# Nanobody designs against a heavy metal-binding protein from Pseudomonadota

Target sequence: MTHAELSIQGMTCQHCVAAVEKALRKIPEVQSVIVQLDTQSATVEGTSLNPETLIQAIEEEGYTAQAR

Starting nanobody, numbered sequentially like the target: QVQLQESGGGLVQAGGSLRLSCAASGNTVRYYVMGWYRQAPGKEREFVAGIYETTTRYADSVKGRFTISRDNAKNTVYLQMNSLKPEDTAVYYCAARSTYSDEQYWGQGTQVTVSS

This is the structural model for those sequences.
């Protein structure tokens, strides 16, 4: 999978967005991350993405997430 | 700005081994997400292996055969490639990215050719 979209619950401010972006960028196979507060979502691009890995990274920051 | 230089590629017989090196500028290897990608002729560049802090990740096609490692003092990342197959033939690229942006820095690549 080269493109993933995730719904995220619990983000309330831009500090939350930055924390999620950084957590996703720590994953080596991830190449691009856009996290949007308005839509409570993340768009992730890479070459061999596993949605469970992305969800786990977001959950470790204290939020919940689901693949769309 | 990050500069990366790969080395260690070459021609090797199937079943053989090679070790690739990626020398990086500054303190890149300690603080960046470091990775190896490869591109075979007519194919898109694909993720091979990556390392950040204590975490390593591998593409399914190389698990158990390739090992990524780093030496922070030498600011160098390595890819140990064992049990090589003809399908591993590609140009291998070192890559670096911080956790604060999507900007990815690339080396020039090193050719690996695995003959049967």
């Amino acid at each position: 999978m080269t493109h993933a979209e995730l719904s995220i619950q619990g983000m309330t401010c831009q500090h939350c967005v930055a924390a999620v972006e950084k957590a996703l960028r720590k994953i080596p196979e991830v190449q691009s991350v856009i996290v949007q507060l308005d839509t409570q979502s993340a768009t992730v691009e890479g070459t061999s993405l596993n949605p469970e890995t992305l969800i786990q990274a977001i959950e470790e920051e204290g939020y919940t997430a689901q693949a769309r | 700005q990050v500069q990366l230089q790969e080395s260690g590629g070459g021609l090797v017989q199937a079943g053989g081994s090679l070790r690739l090196s990626c020398a990086a500028s500054g303190n890149t290897v300690r603080y960046y997400v470091m990775g190896w990608y490869r591109q075979a002729p007519g194919k898109e560049r694909e993720f091979v292996a990556g390392i950040y802090e204590t975490t390593t990740r591998y593409a399914d096609s190389v698990k158990g055969r390739f090992t990524i490692s780093r030496d922070n003092a030498k600011n160098t990342v390595y890819l140990q490639m064992n049990s090589l197959k003809p399908e591993d033939t590609a140009v291998y690229y070192c890559a670096a990215r911080s956790t604060y942006s999507d900007e990815q820095y690339w080396g020039q690549g090193t050719q690996v050719t695995v003959s049967s």

All structures and changes in binding here come from computation, not measurement.

## 1. Y52→Q/D102→Q

For Y52→Q/D102→Q, the predicted verdict is strongly unfavorable against the reference, the best design so far, which here is the starting nanobody. In CDR2, Y52 rests against target K26. In CDR3, D102 forms a salt bridge with target R25 and hydrogen-bonds to target S32 and the target V33 backbone. Glutamine offers neither the ring nor the charge, which may be why no reliable pose emerges.

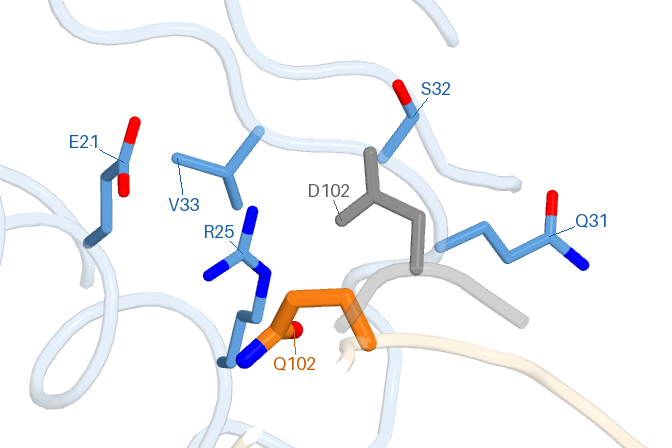
D102→Q overlaid on the reference pose near target R25, S32 and V33, with the old side chain gray, the new one orange and target residues blue. In every panel, a dashed line is a polar contact in that particular model; a bond that most other predictions lack is treated as absent in the text.

## 2. S101→I

The binder is altered by S101→I, and its predicted grip loosens. This CDR3 serine only grazes target R25, yet with isoleucine the complex cannot be placed with confidence. The contacts do not explain this, though a branched hydrophobic residue may disturb the loop beside D102.

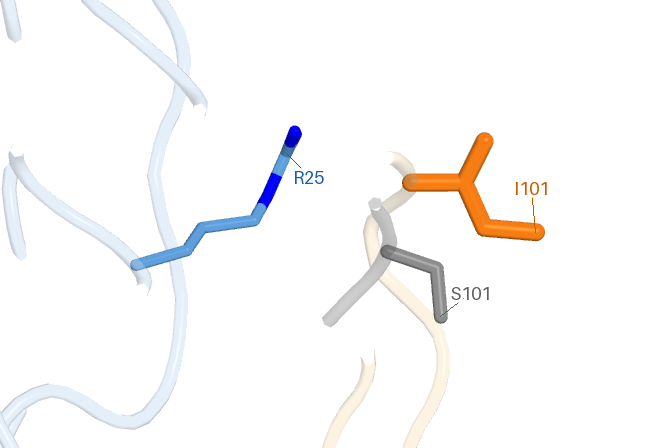
S101→I near target R25.

## 3. V33→A/G50→F

Relative to the reference, V33→A/G50→F makes the modelled interaction much weaker. Binder V33 in CDR1 lies against target P28, which G50 in CDR2 just brushes. The design has no dependable pose. Alanine may withdraw support from the proline, or phenylalanine may crowd it.

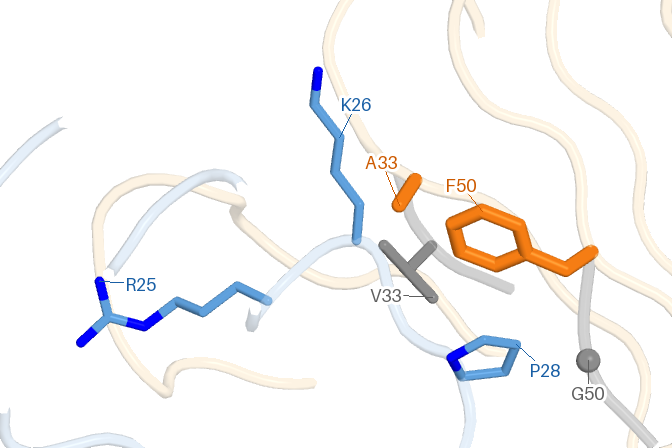
V33→A/G50→F near target R25, K26 and P28.

## 4. G50→R/R57→I

When it comes to G50→R/R57→I, predicted binding gets much worse, and the pose becomes uncertain. R57 in CDR2 leans on target P28, pairs its charge with target E29 and hydrogen-bonds to target T53. Isoleucine cannot make those polar contacts. An arginine at 50 preserves the net charge but probably needs more room than the glycine site offers.

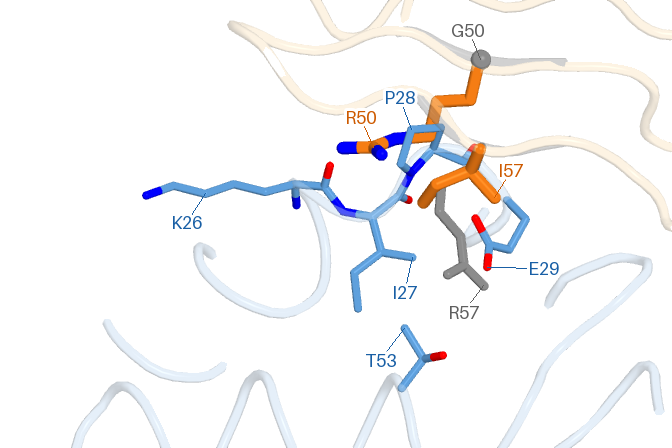
G50→R/R57→I overlaid on the reference pose near target P28, E29 and T53.

## 5. R97→W/D102→I

Compared with the reference, R97→W/D102→I is expected to bind far worse. R97 in CDR3 hydrogen-bonds to the backbone of target R25, I27 and V30, where a helix gives way to a loop. Tryptophan cannot reproduce arginine's spread of hydrogen-bond donors, and isoleucine cannot replace D102's salt bridge. Either loss could account for the lack of a credible pose.

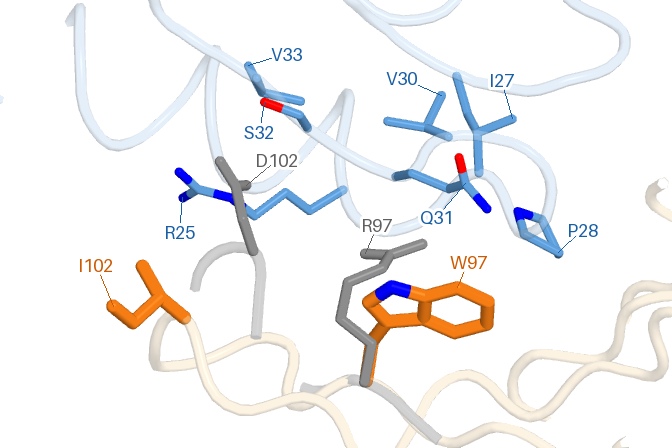
R97→W/D102→I overlaid on the reference pose near target R25, I27, V30 and S32.

## 6. S101→D/Q104→M

Introducing S101→D/Q104→M increases predicted affinity, and this design becomes the reference. Both CDR3 positions stay peripheral, with 101 grazing target R25 and 104 grazing target Q31. Aspartate may complement the arginine's charge from a distance, but no new contact explains the gain, and neither substitution can be credited alone.

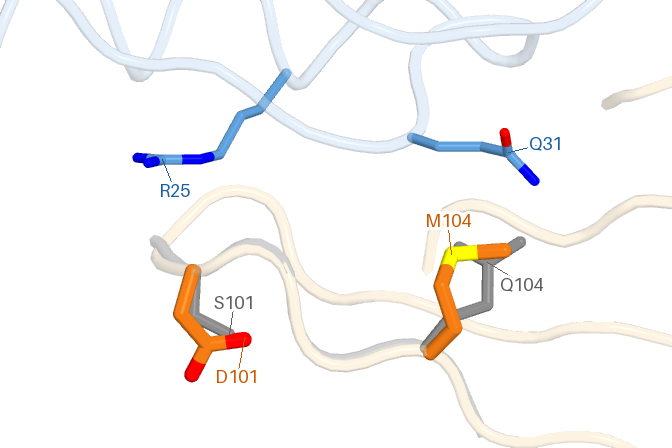
S101→D/Q104→M near target R25 and Q31.

## 7. E103→Y

For E103→Y, the computed verdict is favorable, and the tyrosine is carried forward. Neither residue at this CDR3 position makes lasting contact with the target. The benefit belongs to this substitution but seems indirect, perhaps through loop shape or the removal of a negative charge next to D101 and D102.

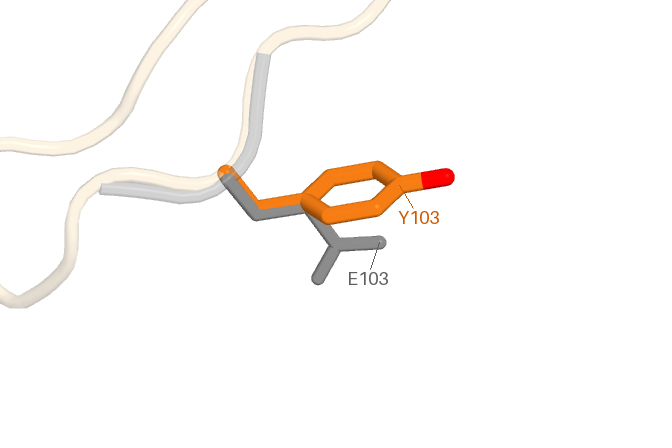
E103→Y, with no target residue close enough to be drawn.

## 8. T99→V/Y100→D

With T99→V/Y100→D in CDR3, the predicted grip stays about as it was, so the reference stands. Valine sits against target K22, R25 and K26 just as threonine does. Aspartate trades Y100's packing and hydrogen bond with target K22 for a salt bridge, while D102 loses its hydrogen bond to target S32. Gains and losses may cancel.

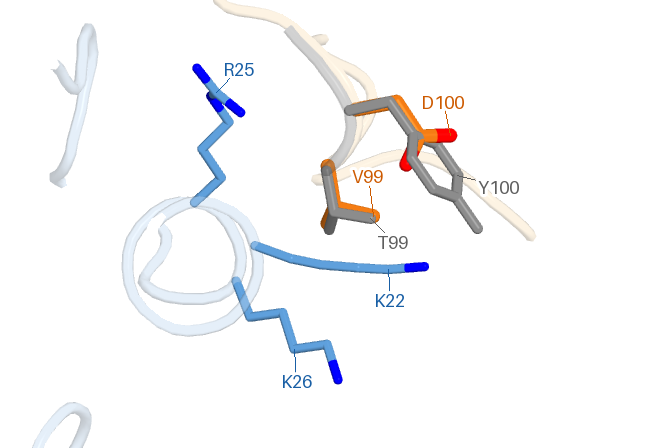
T99→V/Y100→D near target K22, R25 and K26.

## 9. R97→I/T99→D

Relative to the reference, R97→I/T99→D makes the predicted interaction much weaker, with no trustworthy pose. Isoleucine removes R97's side-chain hydrogen bonds to the target backbone. Aspartate might seem suited to target K22, R25 and K26, but position 99 holds them through packing, where a charge could be costly to bury.

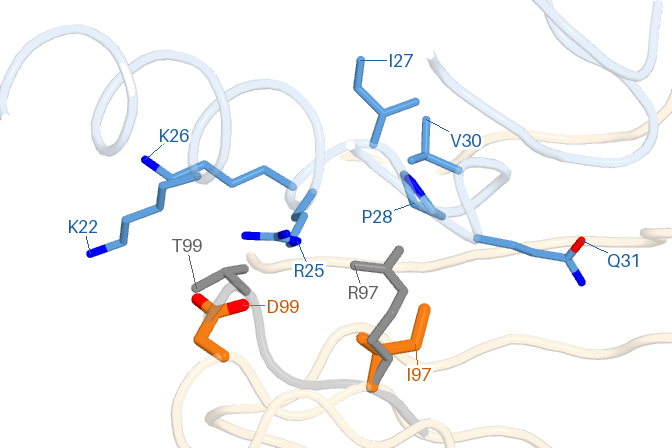
R97→I/T99→D overlaid on the reference pose near target K22, R25, K26, I27 and V30.

## 10. Y52→D/R57→Q

As for Y52→D/R57→Q, modelled binding gets far worse, and no settled pose is found. Aspartate could in principle pair with target K26, but it gives up the ring lying against that lysine. Glutamine remains polar yet cannot form R57's salt bridge with target E29. Both losses plausibly contribute.

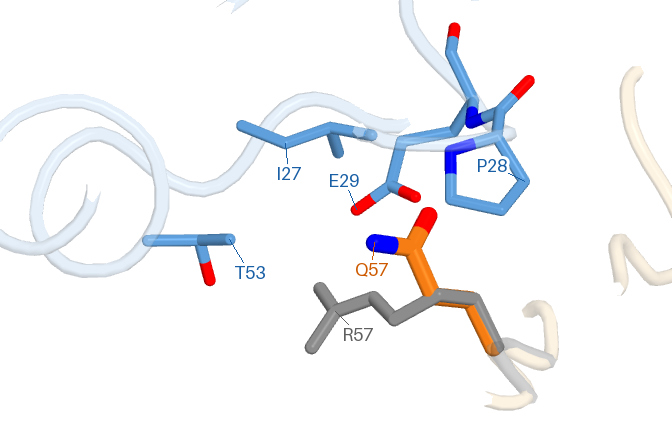
R57→Q overlaid on the reference pose near target P28, E29 and T53.

## 11. G50→K/D102→F

Against the reference, G50→K/D102→F is predicted to bind much worse. Lysine adds length and charge beside target P28, while phenylalanine removes the carboxylate that engages target R25 and S32. The pose is unresolved, consistent with limited space at 50, a need for charge at 102, or both.

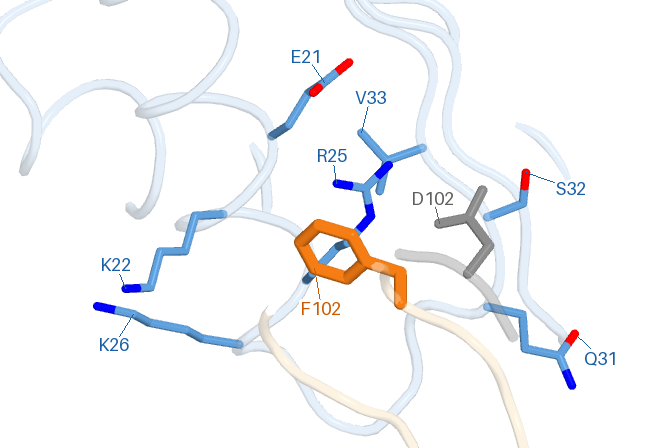
D102→F overlaid on the reference pose near target R25, S32 and V33.

## 12. R30→S/T99→V

Introducing R30→S/T99→V raises predicted affinity, and both substitutions enter the reference. Binder position 30, in CDR1, has no persistent target contact before or after, and V99 keeps threonine's packing against target K22, R25 and K26. Valine may suit the hydrocarbon stems of those side chains, and losing an arginine may ease repulsion from that basic patch. The unchanged contacts cannot show which matters.

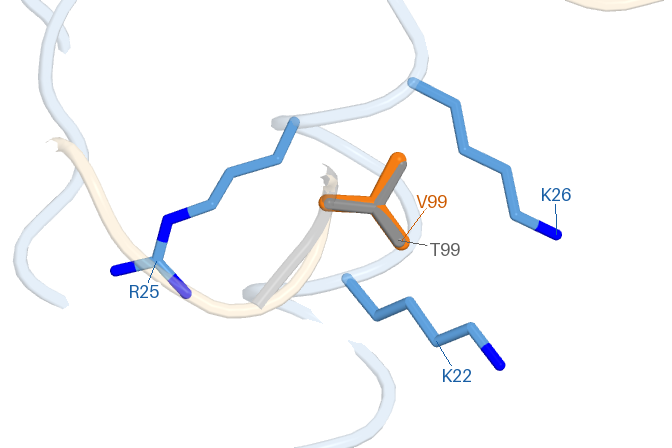
T99→V near target K22, R25 and K26.

## 13. V33→T/V99→I

For V33→T/V99→I, the predicted verdict is strongly unfavorable. Binder T33 stays against target P28 and even adds a hydrogen bond to the target R25 backbone. I99 retains target R25 and K26 but loses target K22. The larger residue may fit the helix poorly, or the new hydroxyl may cost more to bury than its bond returns.

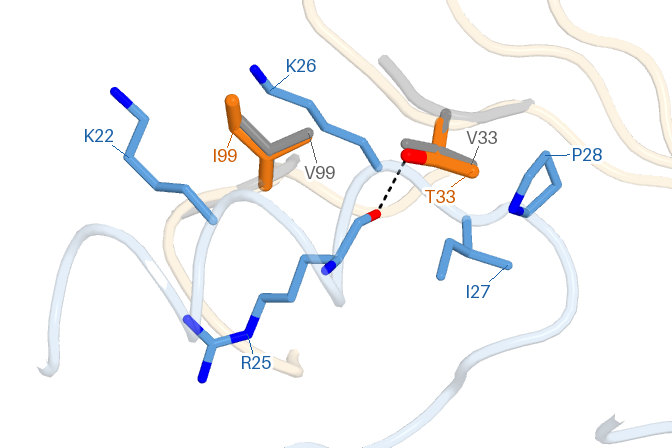
V33→T/V99→I near target K22, R25, K26 and P28.

## 14. Y52→I/R97→E

The binder is altered by Y52→I/R97→E, and its computed grip loosens sharply, leaving no convincing pose. Isoleucine replaces the flat ring against target K26 with a shorter, branched group. Glutamate likely faces backbone carbonyls of target R25, I27 and V30, which would repel it where they accept hydrogen bonds from R97.

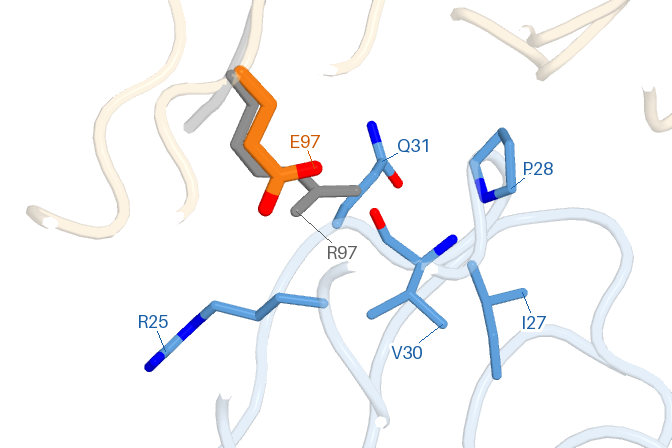
R97→E overlaid on the reference pose near target R25, I27 and V30.

## 15. Y100→D/D102→S

Relative to the reference, Y100→D/D102→S makes the modelled interaction far weaker. D100 again forms a salt bridge with target K22. S102 still contacts target S32 and bonds to the target V33 backbone, but loses the salt bridge to target R25 and the hydrogen bond to target S32. Since Y100→D is tolerated in design 8, the loss of D102 is the likelier cause, although the backgrounds differ.

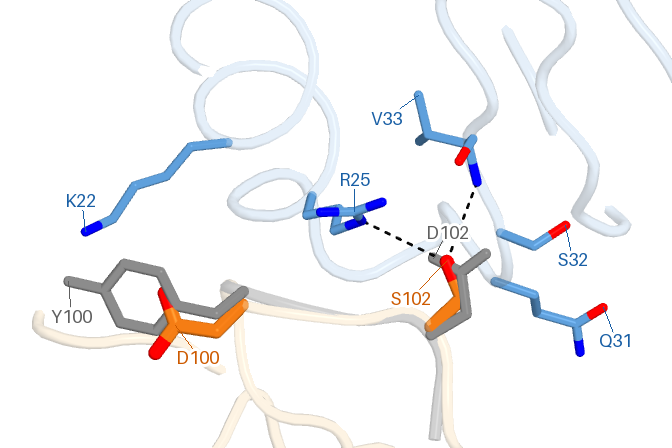
Y100→D/D102→S near target K22, R25, S32 and V33.

## 16. R97→K/V99→T

When it comes to R97→K/V99→T, predicted binding gets worse. Lysine keeps the backbone hydrogen bonds to target R25 and V30 but loses the one to target I27, along with packing against target R25. T99 no longer reaches target K22.

New contacts do not make up the difference: binder V33 meets target K26, M104 meets target Q31, and Y100 forms a backbone hydrogen bond with target R25. Positive charge alone seems an incomplete replacement for arginine, though undoing V99 may also contribute.

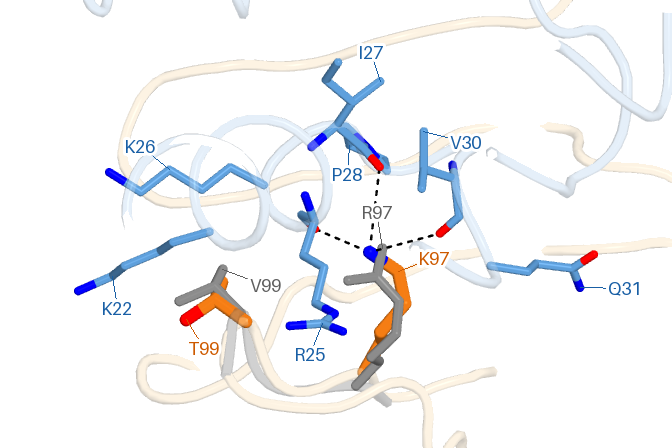
R97→K/V99→T near target K22, R25, I27 and V30.

## 17. S98→T/D101→S

Compared with the reference, S98→T/D101→S is expected to bind about the same and is not carried forward. Both CDR3 positions only skim target R25, before and after. Unless the substitutions offset each other, the charge at 101 is dispensable here, which cautions against crediting it for design 6.

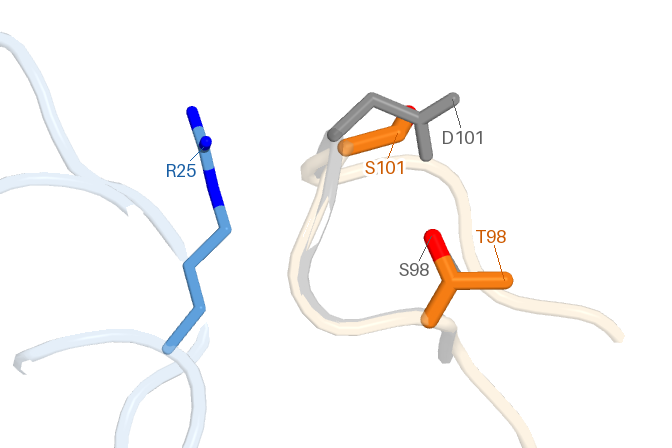
S98→T/D101→S near target R25.

## 18. V33→L/D101→W

Introducing V33→L/D101→W greatly decreases predicted affinity, and the binder has no well-defined pose. Leucine may overfill the space binder V33 occupies against target P28. Tryptophan puts a large hydrophobic group at the fringe near target R25, where isoleucine also fares poorly in design 2.

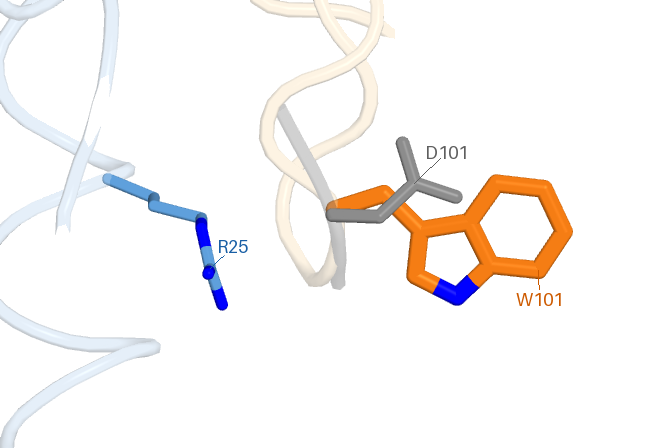
D101→W overlaid on the reference pose near target R25.

## The resulting design and the target's preferences

The best overall is design 12, which carries R30→S/T99→V/S101→D/E103→Y/Q104→M. It is predicted to bind far better than the starting nanobody, with moderate confidence in the modelled interface.

Final sequence: QVQLQESGGGLVQAGGSLRLSCAASGNTVSYYVMGWYRQAPGKEREFVAGIYETTTRYADSVKGRFTISRDNAKNTVYLQMNSLKPEDTAVYYCAARSVYDDYMYWGQGTQVTVSS

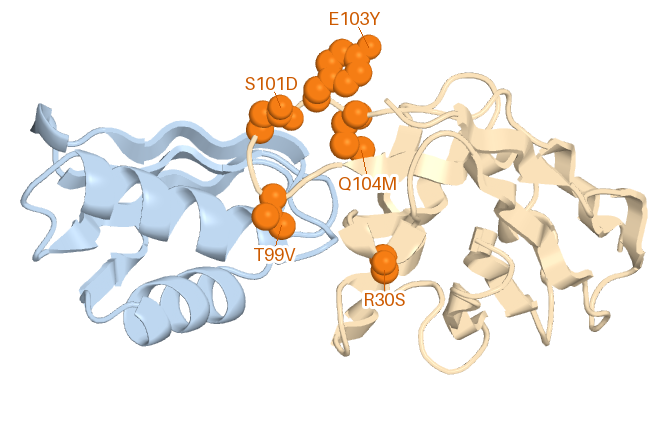
The whole final complex, with the target pale blue, the binder pale orange and side chains that differ from the start as orange spheres.

The predictions favor keeping the binder's polar anchors: R97 for the backbone of target R25, I27 and V30, D102 for target R25 and the strand at S32 and V33, and R57 for target E29 and T53. Every design replacing one of them fares worse, though always with a second substitution present.

Around these, the predictions favor close packing. Target P28 is met by binder V33 and framework F47, with glycine leaving room at 50. F47 also contacts target E29 and T47, and framework Y37 rests on target Q31. The basic helix at target K22, R25 and K26 is best served by Y52 and a compact V99, with Y100 or possibly aspartate facing target K22.

The modelled gains come mostly from designs that alter the periphery and leave this core intact, most clearly with tyrosine at 103. Small polar residues suit 101. The predictions argue against bulk at 50 or 101, resizing binder V33, and giving up an established anchor or packing contact for an acid merely because the target's helix is basic.